A binder for this site on a CopG-family ribbon-helix-helix protein from Chloroflexota faced a problem of mixed chemistry. Its helices exposed hydrophobic side chains among charges of both signs, and an adjoining loop and strand placed an aspartate between two arginines in sequence. Covering such a surface meant taking water away from charged groups as well as greasy ones.

The target sequence was: MATIRIPGGPRGVLLAKLMTEHNRDSRWRQSGGGIEIEGPRLQLDRWMVEEAYWPGSSPNAVVVDRFMRHFVRADPKTVRLASPERIIVEEEPESEQPLLVRFPATLKARLATVAEALSMSQNELVVRAVEDLVSFAEEITRRPPIGE

The starting antibody Fv was: VH: DVQLQESGPSLVKPSQTLSLTCSVTGDSIANQQWSWIRKFPGNRLEYMGYVRDDEDIFYNPSLKSRISITRDTSKNQYYLDLNSVTTEDTATYYCANGFLEYWGQGTLVTVSA VL: DIVLTQSPATLSVTPGNSVSLSCRASQSVLIALHWYQQKSHESPRLLIKFASRLASGIPSRFSGSGSGTDFTLSINSVETEDFGMYFCQQDLSLPPTFGGGTKLEIK

Computed backbone of the complex, before any changes:
């Protein structure tokens, strides 16, 4: 679950409610004098901040941007977008582990050609191919379905 | 398209436990907040409480010693138990989602001897 | 608990005319104030979220305004299907609370 932290108080509660209404499977709680919002993917829009903190006014963009920079906290690894208009956080994907793979020369050339044709990096293509193979192998090594 | 439907007895005797079920279709109840609300004769609405999971439950303080809200994600249902009812608990009971956007049809529960 | 006081208790209107319904909170709820319609033998229907935001599928003749303690629901050119009960609801503070309602009826 990704997390955004904001200041507490009634305006913070209102911001959290606006966020949880617009972010599926999210929730918020008071914690340590502040508020934590958590969910699989969280989007915080500028208009939510404006409605919570400056209702009925048009605050200077610098004021709202400073609020988002200084009073909105998230783990940098989860941040997918950060701008004056919007912050998006999402659960970090698994870390990548390096593996040296040695290909026969003709297969490597074919891989390069197919990757270009599909507009994919060779790394992406290999990872997806291995992912499919591992999934298939896991299925056939599980206990057999009843009635097969 | 989320749908909610209450079920349970329409008549309960004083001192018994009122038990209702809310069946949810069109979405999973996991990781979402689910509420119970009641409407008394005379059009007064009272928010009773919500459940999300074992660590995120709210009960209205006016009901805290008598109310329990639980769920069963495998059946996609959540439940209301209200203990030691009196005639003052006669009301139409609604289940609803956390932002009170989707409501069940409501079920009238009468408490009488 | 935050008390929401709705006025008037009953409002009679001829279809085609416009009306405004009032909701007053005992303390500030900021914009965490929502409006519901309930017709006889039906469930409440969400009309307005956060004081002024129209809920999905609600006709644009409905609008809301206000913040803090004073809120207004407006219906421009009332239609016959609009008659029924209207409730305000706050959820800034637990427990969430509802107003006593305004009955909108045909004049």
């Amino acid at each position: 679950m990704a997390t955004i932290r904001i200041p507490g108080g009634p305006r913070g509660v209102l911001l959290a409610k606006l966020m949880t209404e617009h972010n599926r499977d999210s929730r918020w709680r008071q914690s340590g004098g502040g508020i934590e919002i958590e969910g699989p993917r969280l989007q915080l829009d500028r208009w939510m901040v404006e409605e919570a903190y400056w209702p009925g006014s048009s605050p200077n963009a610098v004021v709202v941007d400073r609020f988002m920079r200084h009073f909105v906290r998230a783990d940098p690894k989860t941040v997918r977008l950060a701008s004056p208009e919007r912050i998006i956080v999402e659960e970090e994907p698994e870390s990548e582990q390096p593996l040296l793979v040695r290909f026969p020369a003709t297969l490597k050339a074919r891989l390069a050609t197919v990757a270009e044709a599909l507009s994919m990096s060779q790394n992406e293509l290999v990872v997806r191919a291995v992912e499919d193979l591992v999934s298939f192998a896991e299925e056939i090594t599980r206990r057999p379905p009843i009635g097969e | 398209d989320v749908q909610l439907q209450e079920s349970g007895p329409s008549l309960v005797k004083p001192s018994q436990t009122l038990s209702l079920t809310c069946s949810v279709t069109g979405d999973s109840i996991a990781n979402q907040q689910w509420s119970w609300i009641r409407k008394f004769p005379g059009n007064r609405l009272e928010y009773m409480g919500y459940v999300r999971d074992d660590e995120d439950i709210f009960y209205n303080p006016s009901l805290k010693s008598r109310i329990s809200i639980t769920r069963d994600t495998s059946k996609n249902q959540y439940y209301l138990d209200l203990n030691s009812v009196t005639t003052e608990d006669t009301a139409t009971y609604y289940c609803a989602n956390g932002f009170l956007e989707y409501w069940g049809q409501g079920t009238l529960v009468t408490v009488s001897a | 608990d935050i008390v929401l006081t709705q006025s008037p208790a009953t409002l009679s209107v001829t279809p085609g005319n416009s009306v405004s319904l009032s909701c007053r909170a005992s303390q500030s709820v900021l914009i965490a104030l929502h409006w519901y319609q309930q017709k006889s033998h039906e469930s409440p229907r969400l009309l307005i979220k956060f004081a002024s935001r129209l809920a999905s599928g609600i006709p644009s003749r409905f609008s809301g305004s206000g913040s803090g303690t004073d809120f207004t629901l407006s219906i421009n050119s009332v239609e016959t299907e609009d008659f029924g009960m209207y409730f305000c609801q706050q959820d800034l503070s637990l427990p969430p609370t509802f107003g006593g309602g305004t009955k909108l009826e045909i004049k």

All structures and binding effects described here came from computation, and none from measurement. Binder residues carry H: for the heavy chain or L: for the light chain, target residues have no prefix, and numbering is sequential along each chain. Each step edited the best design so far, called the reference, and was compared with it.

At the start, the light chain covered the helical face around Leu14 and Lys17, and H:Phe99 lay against Thr20 and Glu21. H:Asp27 and H:Asp53 formed salt bridges with Arg24 and Arg27, respectively.

In step 1, with L:L30Q/L:D91W, the binder ended up with far worse predicted binding. L:Leu30 in CDR-L1 had rested on Pro10, Arg11 and Leu14, while L:Asp91 in CDR-L3 had met Lys17 through packing and a backbone hydrogen bond. The variant could not be placed reliably on the target. Added polarity at the first position or added bulk at the second could have been responsible.

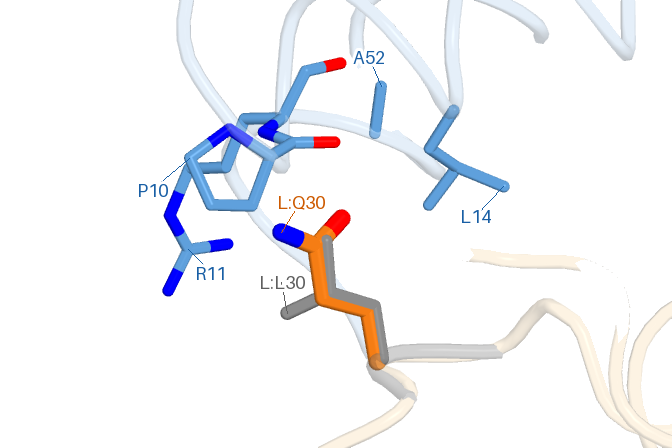
L:L30Q is shown with the old side chain in gray, the new one in orange, and target residues Pro10, Arg11, Leu14 and Ala52 in blue. Throughout, dashed lines are the polar contacts of just the one model drawn; the discussion ignores those that don't recur across predictions.

Step 2 tested H:F99N/L:L30Y, and the computed verdict was strongly detrimental. The edits removed the CDR-H3 ring from Thr20 and Glu21 and put a larger phenol in place of the leucine beside Pro10 and Leu14. No dependable binding mode emerged, and the two effects could not be separated.

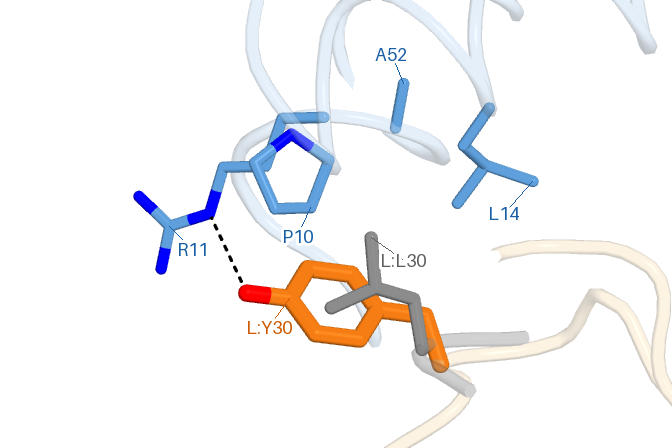
L:L30Y is shown beside Pro10, Arg11, Leu14 and Ala52.

In step 3, it seemed that H:N31L/L:I31R left predicted affinity about where it was. In CDR-H1, leucine packed against Asp25, which the asparagine had only grazed. In CDR-L1, arginine gave up the isoleucine's contact with Leu14, gained a salt bridge to Glu51 and reached Pro55. Gains and losses may have cancelled, and neither edit was kept.

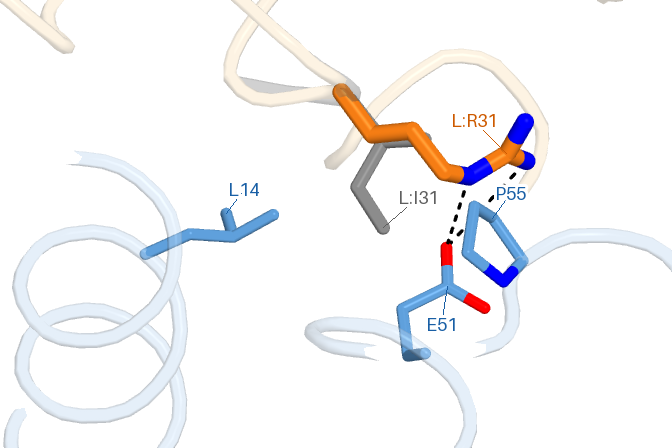
L:I31R is shown with Leu14, Glu51 and Pro55.

Given H:E101Y in step 4, binding was expected to improve. The CDR-H3 glutamate had made no lasting contact with the target, whereas tyrosine lay against Glu21 and hydrogen-bonded to it. Replacing an acid with a neutral donor long enough to reach that carboxylate probably explained the gain. This variant became the reference.

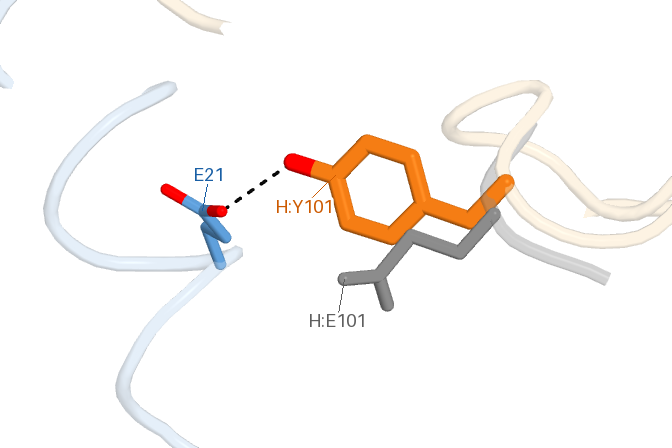
H:E101Y is shown with Glu21.

The L:L30E variant of step 5 was predicted to be a far weaker binder than the reference. Changing only the leucine that covered Pro10, Arg11 and Leu14 was enough to leave the complex without a well-defined arrangement. Despite the nearby arginine, this patch apparently acted as a hydrophobic surface, where a carboxylate would be costly to bury.

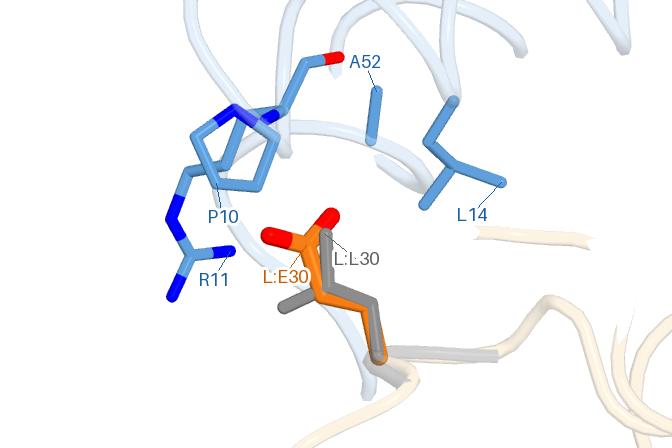
L:L30E is shown against Pro10, Arg11, Leu14 and Ala52.

As for H:D27Q in step 6, the binder ended up binding worse in the prediction. The CDR-H1 aspartate had formed a salt bridge with Arg24, and glutamine held no persistent contact at all. Polarity alone seemed a poor substitute for the negative charge.

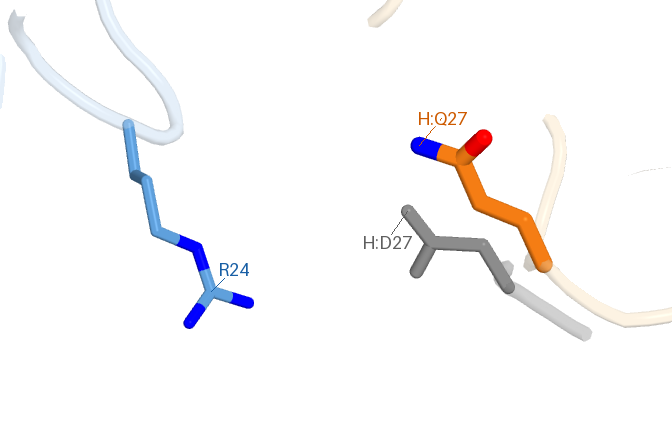
H:D27Q is shown with Arg24.

For H:F99Y/L:F50K in step 7, the modelled verdict was severely detrimental, with no credible placement of the binder. L:Phe50 in CDR-L2 had lain across Leu14, Lys17, Leu18 and Glu21, and H:Phe99 against Thr20 and Glu21. A flexible cation was plausibly a poor replacement for a ring among leucines and a lysine, although the heavy-chain edit may have contributed.

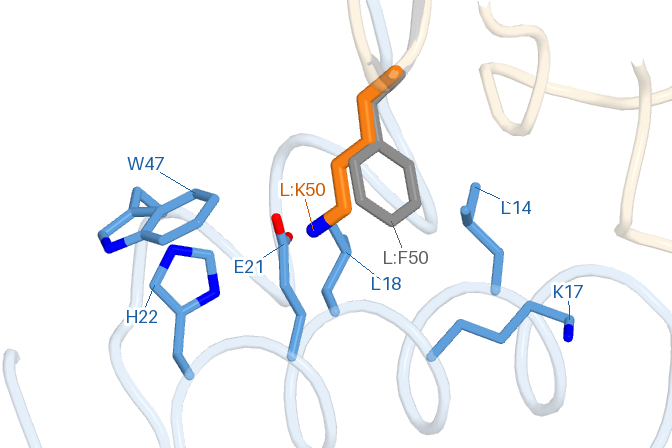
L:F50K is shown among Leu14, Lys17, Leu18, Glu21, His22 and Trp47.

In step 8, H:D56W appeared to leave computed affinity much lower. The CDR-H2 aspartate had only brushed Arg27, while tryptophan spread over Arg27, Trp28 and Arg29. The added packing did not explain the loss. One possibility was that an acid suited this arginine-rich stretch even without close contact.

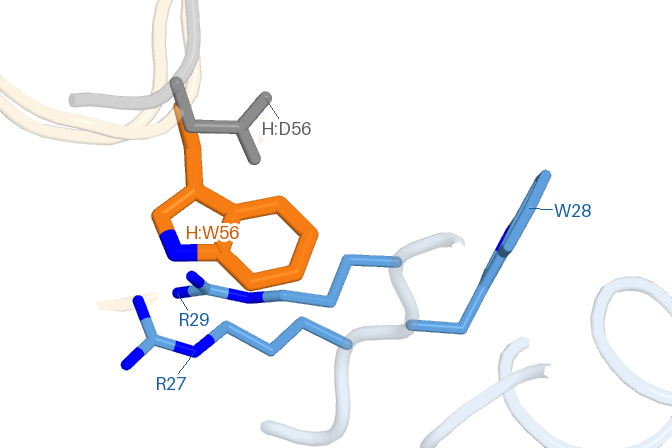
H:D56W is shown with Arg27, Trp28 and Arg29.

Given H:F99Y alone in step 9, the expectation was diminished binding. Tyrosine kept the packing against Thr20 and added a hydrogen bond to it, but lost the phenylalanine's contact with Glu21. The hydroxyl may have drawn the ring out of a better position. The drop was smaller than in step 7, suggesting that L:F50K had done harm of its own there.

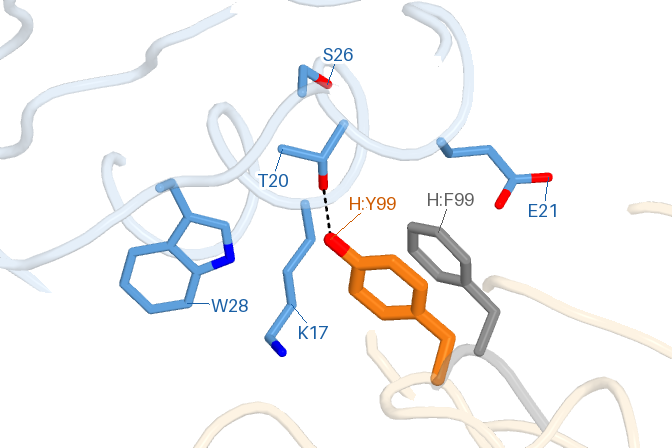
H:F99Y is shown with Lys17, Thr20, Glu21, Ser26 and Trp28.

The H:Q32R/H:R52W variant of step 10 was modelled as a stronger binder than the reference. H:Gln32 in CDR-H1 had scarcely reached Arg24 and Asp25, and arginine now formed a salt bridge with Asp25, though it sat near the positive Arg24. In CDR-H2, tryptophan removed a positive charge from beside Arg27 and packed against both Ser26 and Arg27. Elsewhere, L:Asp91 gained a salt bridge to Lys17. Either edit could have driven the gain, and both joined H:E101Y in the new reference.

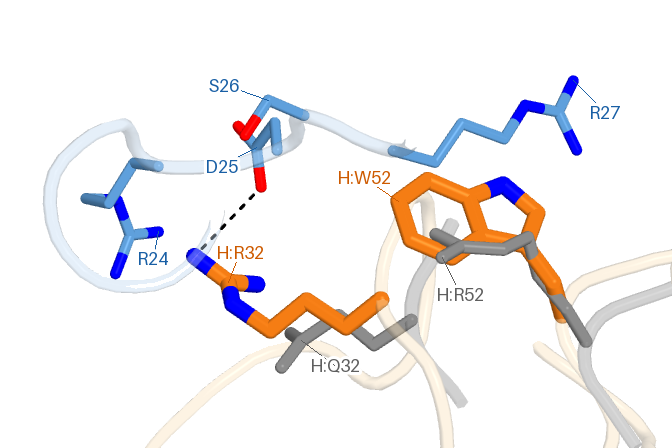
H:Q32R/H:R52W is shown with Arg24, Asp25, Ser26 and Arg27.

With L:D91Y in step 11, predicted binding ended up worse. Tyrosine preserved the backbone hydrogen bond and the packing with Lys17 but could not supply the salt bridge, and L:Phe50 also lost contact with that lysine. The carboxylate thus seemed useful, perhaps partly by holding Lys17 in place.

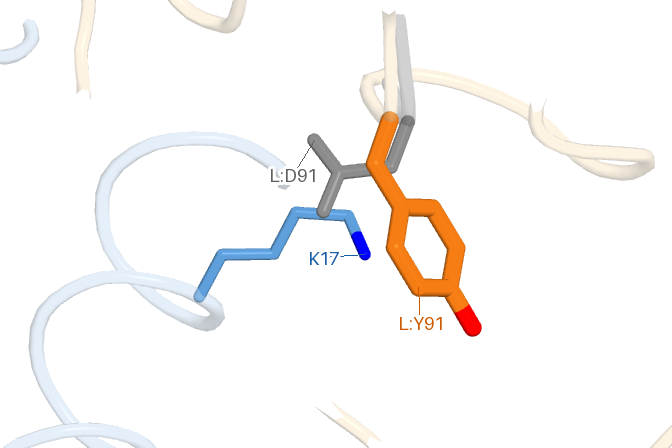
L:D91Y is shown with Lys17.

Step 12 tested H:D56Y/L:L92M, and the predicted effect was highly detrimental. In the reference, H:Asp56 by now formed a salt bridge with Arg27, and L:Leu92 in CDR-L3 covered Pro10 and Val13. The variant had no trustworthy bound structure. Losing the acid fitted step 8, but exchanging a branched leucine for a flexible methionine could also have mattered.

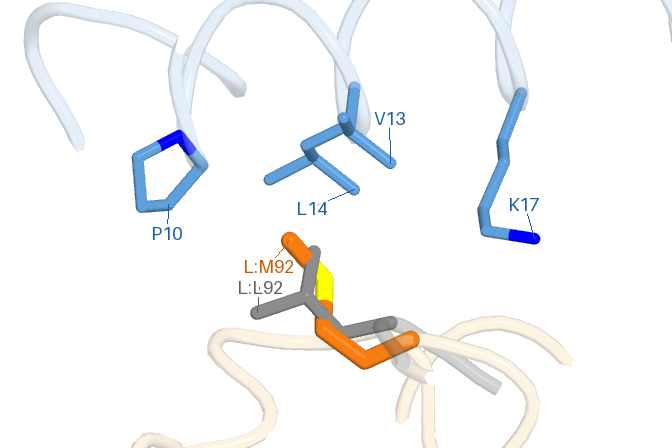
L:L92M is shown with Pro10, Val13, Leu14 and Lys17.

In step 13, it seemed that H:W52D/L:D91Y left modelled affinity far lower. The edits removed the indole from Ser26 and Arg27 and the acid from Lys17, and the binder's position became uncertain. Since L:D91Y alone had cost less, the tryptophan's broad surface was probably worth more than another negative charge near Arg27.

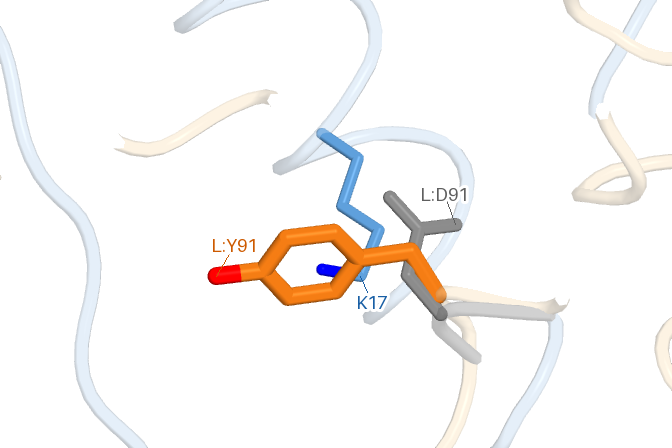
L:D91Y, one of this step's edits, is shown beside Lys17.

Given H:R32K/L:I31V in step 14, binding was expected to be greatly diminished. Valine retained the isoleucine's contacts with Leu14 and Glu51, but lysine lost the salt bridge to Asp25 and hardly reached it. The H:Asp27 bridge to Arg24 and the packing of H:Asn31 against Asp25 vanished too. This pointed toward a disturbed CDR-H1, although neither conservative edit was tested alone.

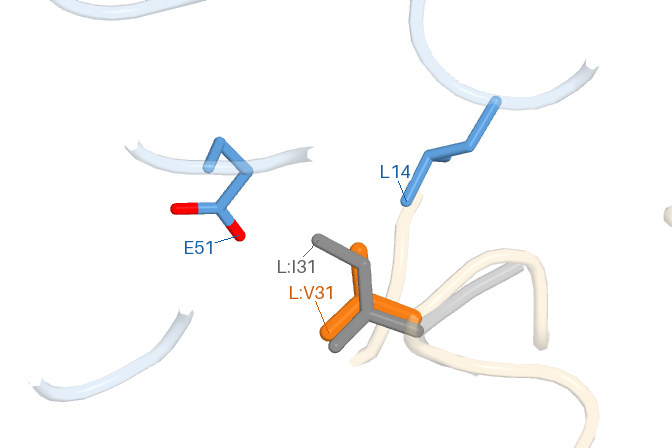
L:I31V is shown with Leu14 and Glu51.

The H:Y101N/L:R53A variant of step 15 was computed to be a much weaker binder than the reference, and it could not be positioned with confidence. H:Tyr101 had hydrogen-bonded to Glu21. L:Arg53 in CDR-L2 had formed a salt bridge with the same glutamate, hydrogen-bonded to His22 and leaned on Trp47. Shortening both side chains presumably deprived Glu21 of two partners at once.

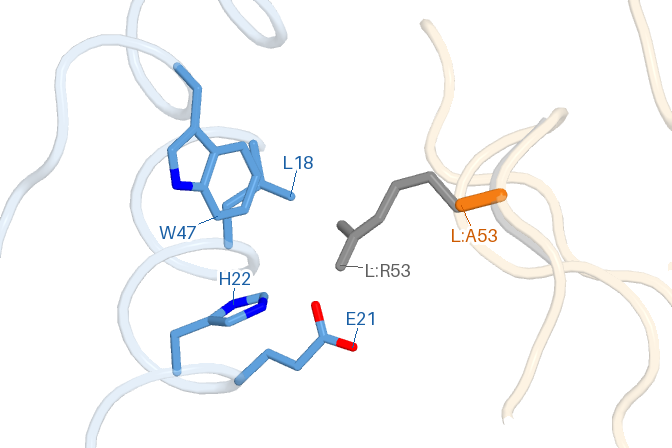
L:R53A is shown with Leu18, Glu21, His22 and Trp47.

As for H:A30V/L:P96K in step 16, the binder ended up with better predicted binding. Valine in CDR-H1 only skimmed Asp25, as alanine had. In CDR-L3, a proline with no stable contact gave way to a lysine near Lys17, a pairing that would ordinarily repel. The contacts did not account for the gain, but both edits were carried into the reference.

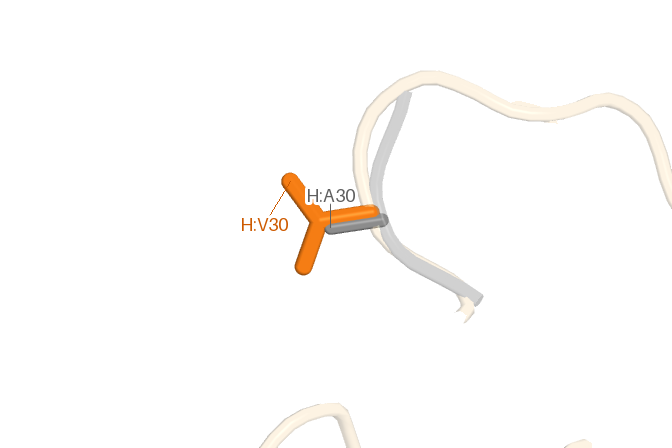
H:A30V is shown with no target residue near enough to be drawn.

For H:D56L/L:L30M in step 17, the computed verdict was strongly detrimental. Leucine could not replace the aspartate's salt bridge to Arg27, and methionine changed the shape offered to Pro10, Arg11 and Leu14. No reliable complex was obtained. Both positions had been sensitive to single edits, so either could have been the cause.

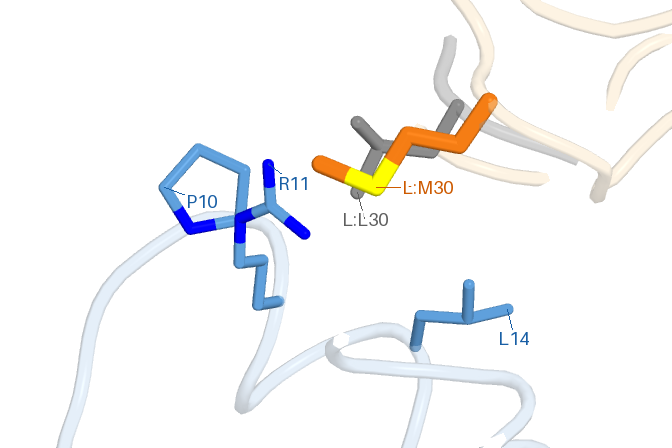
L:L30M is shown with Pro10, Arg11 and Leu14.

The best design overall was the reference from step 16, carrying H:A30V/H:Q32R/H:R52W/H:E101Y/L:P96K. It was predicted to bind far better than the start, and its interface was modelled with confidence.

Its sequence was: VH: DVQLQESGPSLVKPSQTLSLTCSVTGDSIVNRQWSWIRKFPGNRLEYMGYVWDDEDIFYNPSLKSRISITRDTSKNQYYLDLNSVTTEDTATYYCANGFLYYWGQGTLVTVSA VL: DIVLTQSPATLSVTPGNSVSLSCRASQSVLIALHWYQQKSHESPRLLIKFASRLASGIPSRFSGSGSGTDFTLSINSVETEDFGMYFCQQDLSLPKTFGGGTKLEIK

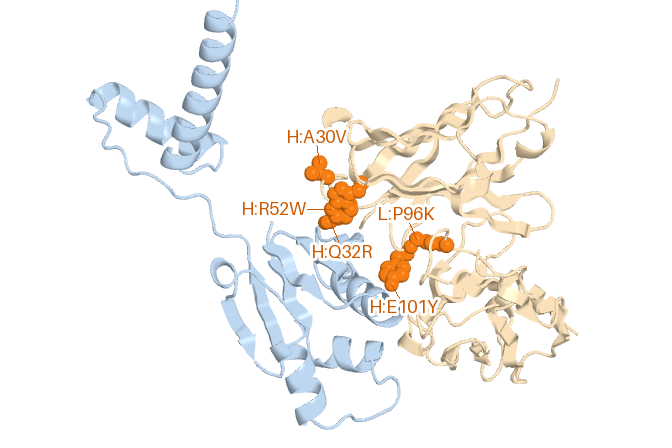
The whole final complex is shown with the target in pale blue, the binder in pale orange, and the side chains that differ from the start as orange spheres.

On the helical face, the predictions favored hydrophobic cover: L:Leu30 and L:Leu92 around Pro10, L:Phe50 across Leu14 and Leu18, and H:Phe99, without an added hydroxyl, on Thr20 and Glu21. Of these, only L:Leu30 and H:Phe99 were tested by single edits. L:Ile31 also covered Leu14, though arginine was tolerated there in one pair. The helix's charges were best met by L:Asp91 at Lys17 and by the donor H:Tyr101 at Glu21, alongside the positive L:Lys49 and L:Arg53.

Along the loop and strand, the predictions favored acids facing the arginines, with H:Asp27 at Arg24 and both H:Asp53 and H:Asp56 at Arg27. They also favored H:Arg32 at Asp25 together with the aromatic H:Trp52 over Ser26 and Arg27, and, for unclear reasons, H:Val30 together with L:Lys96. The changes to avoid were putting charge on the hydrophobic patch, stripping Glu21 of its partners, and trading a well-placed acid for a neutral or bulky side chain, even one that touched more of the target.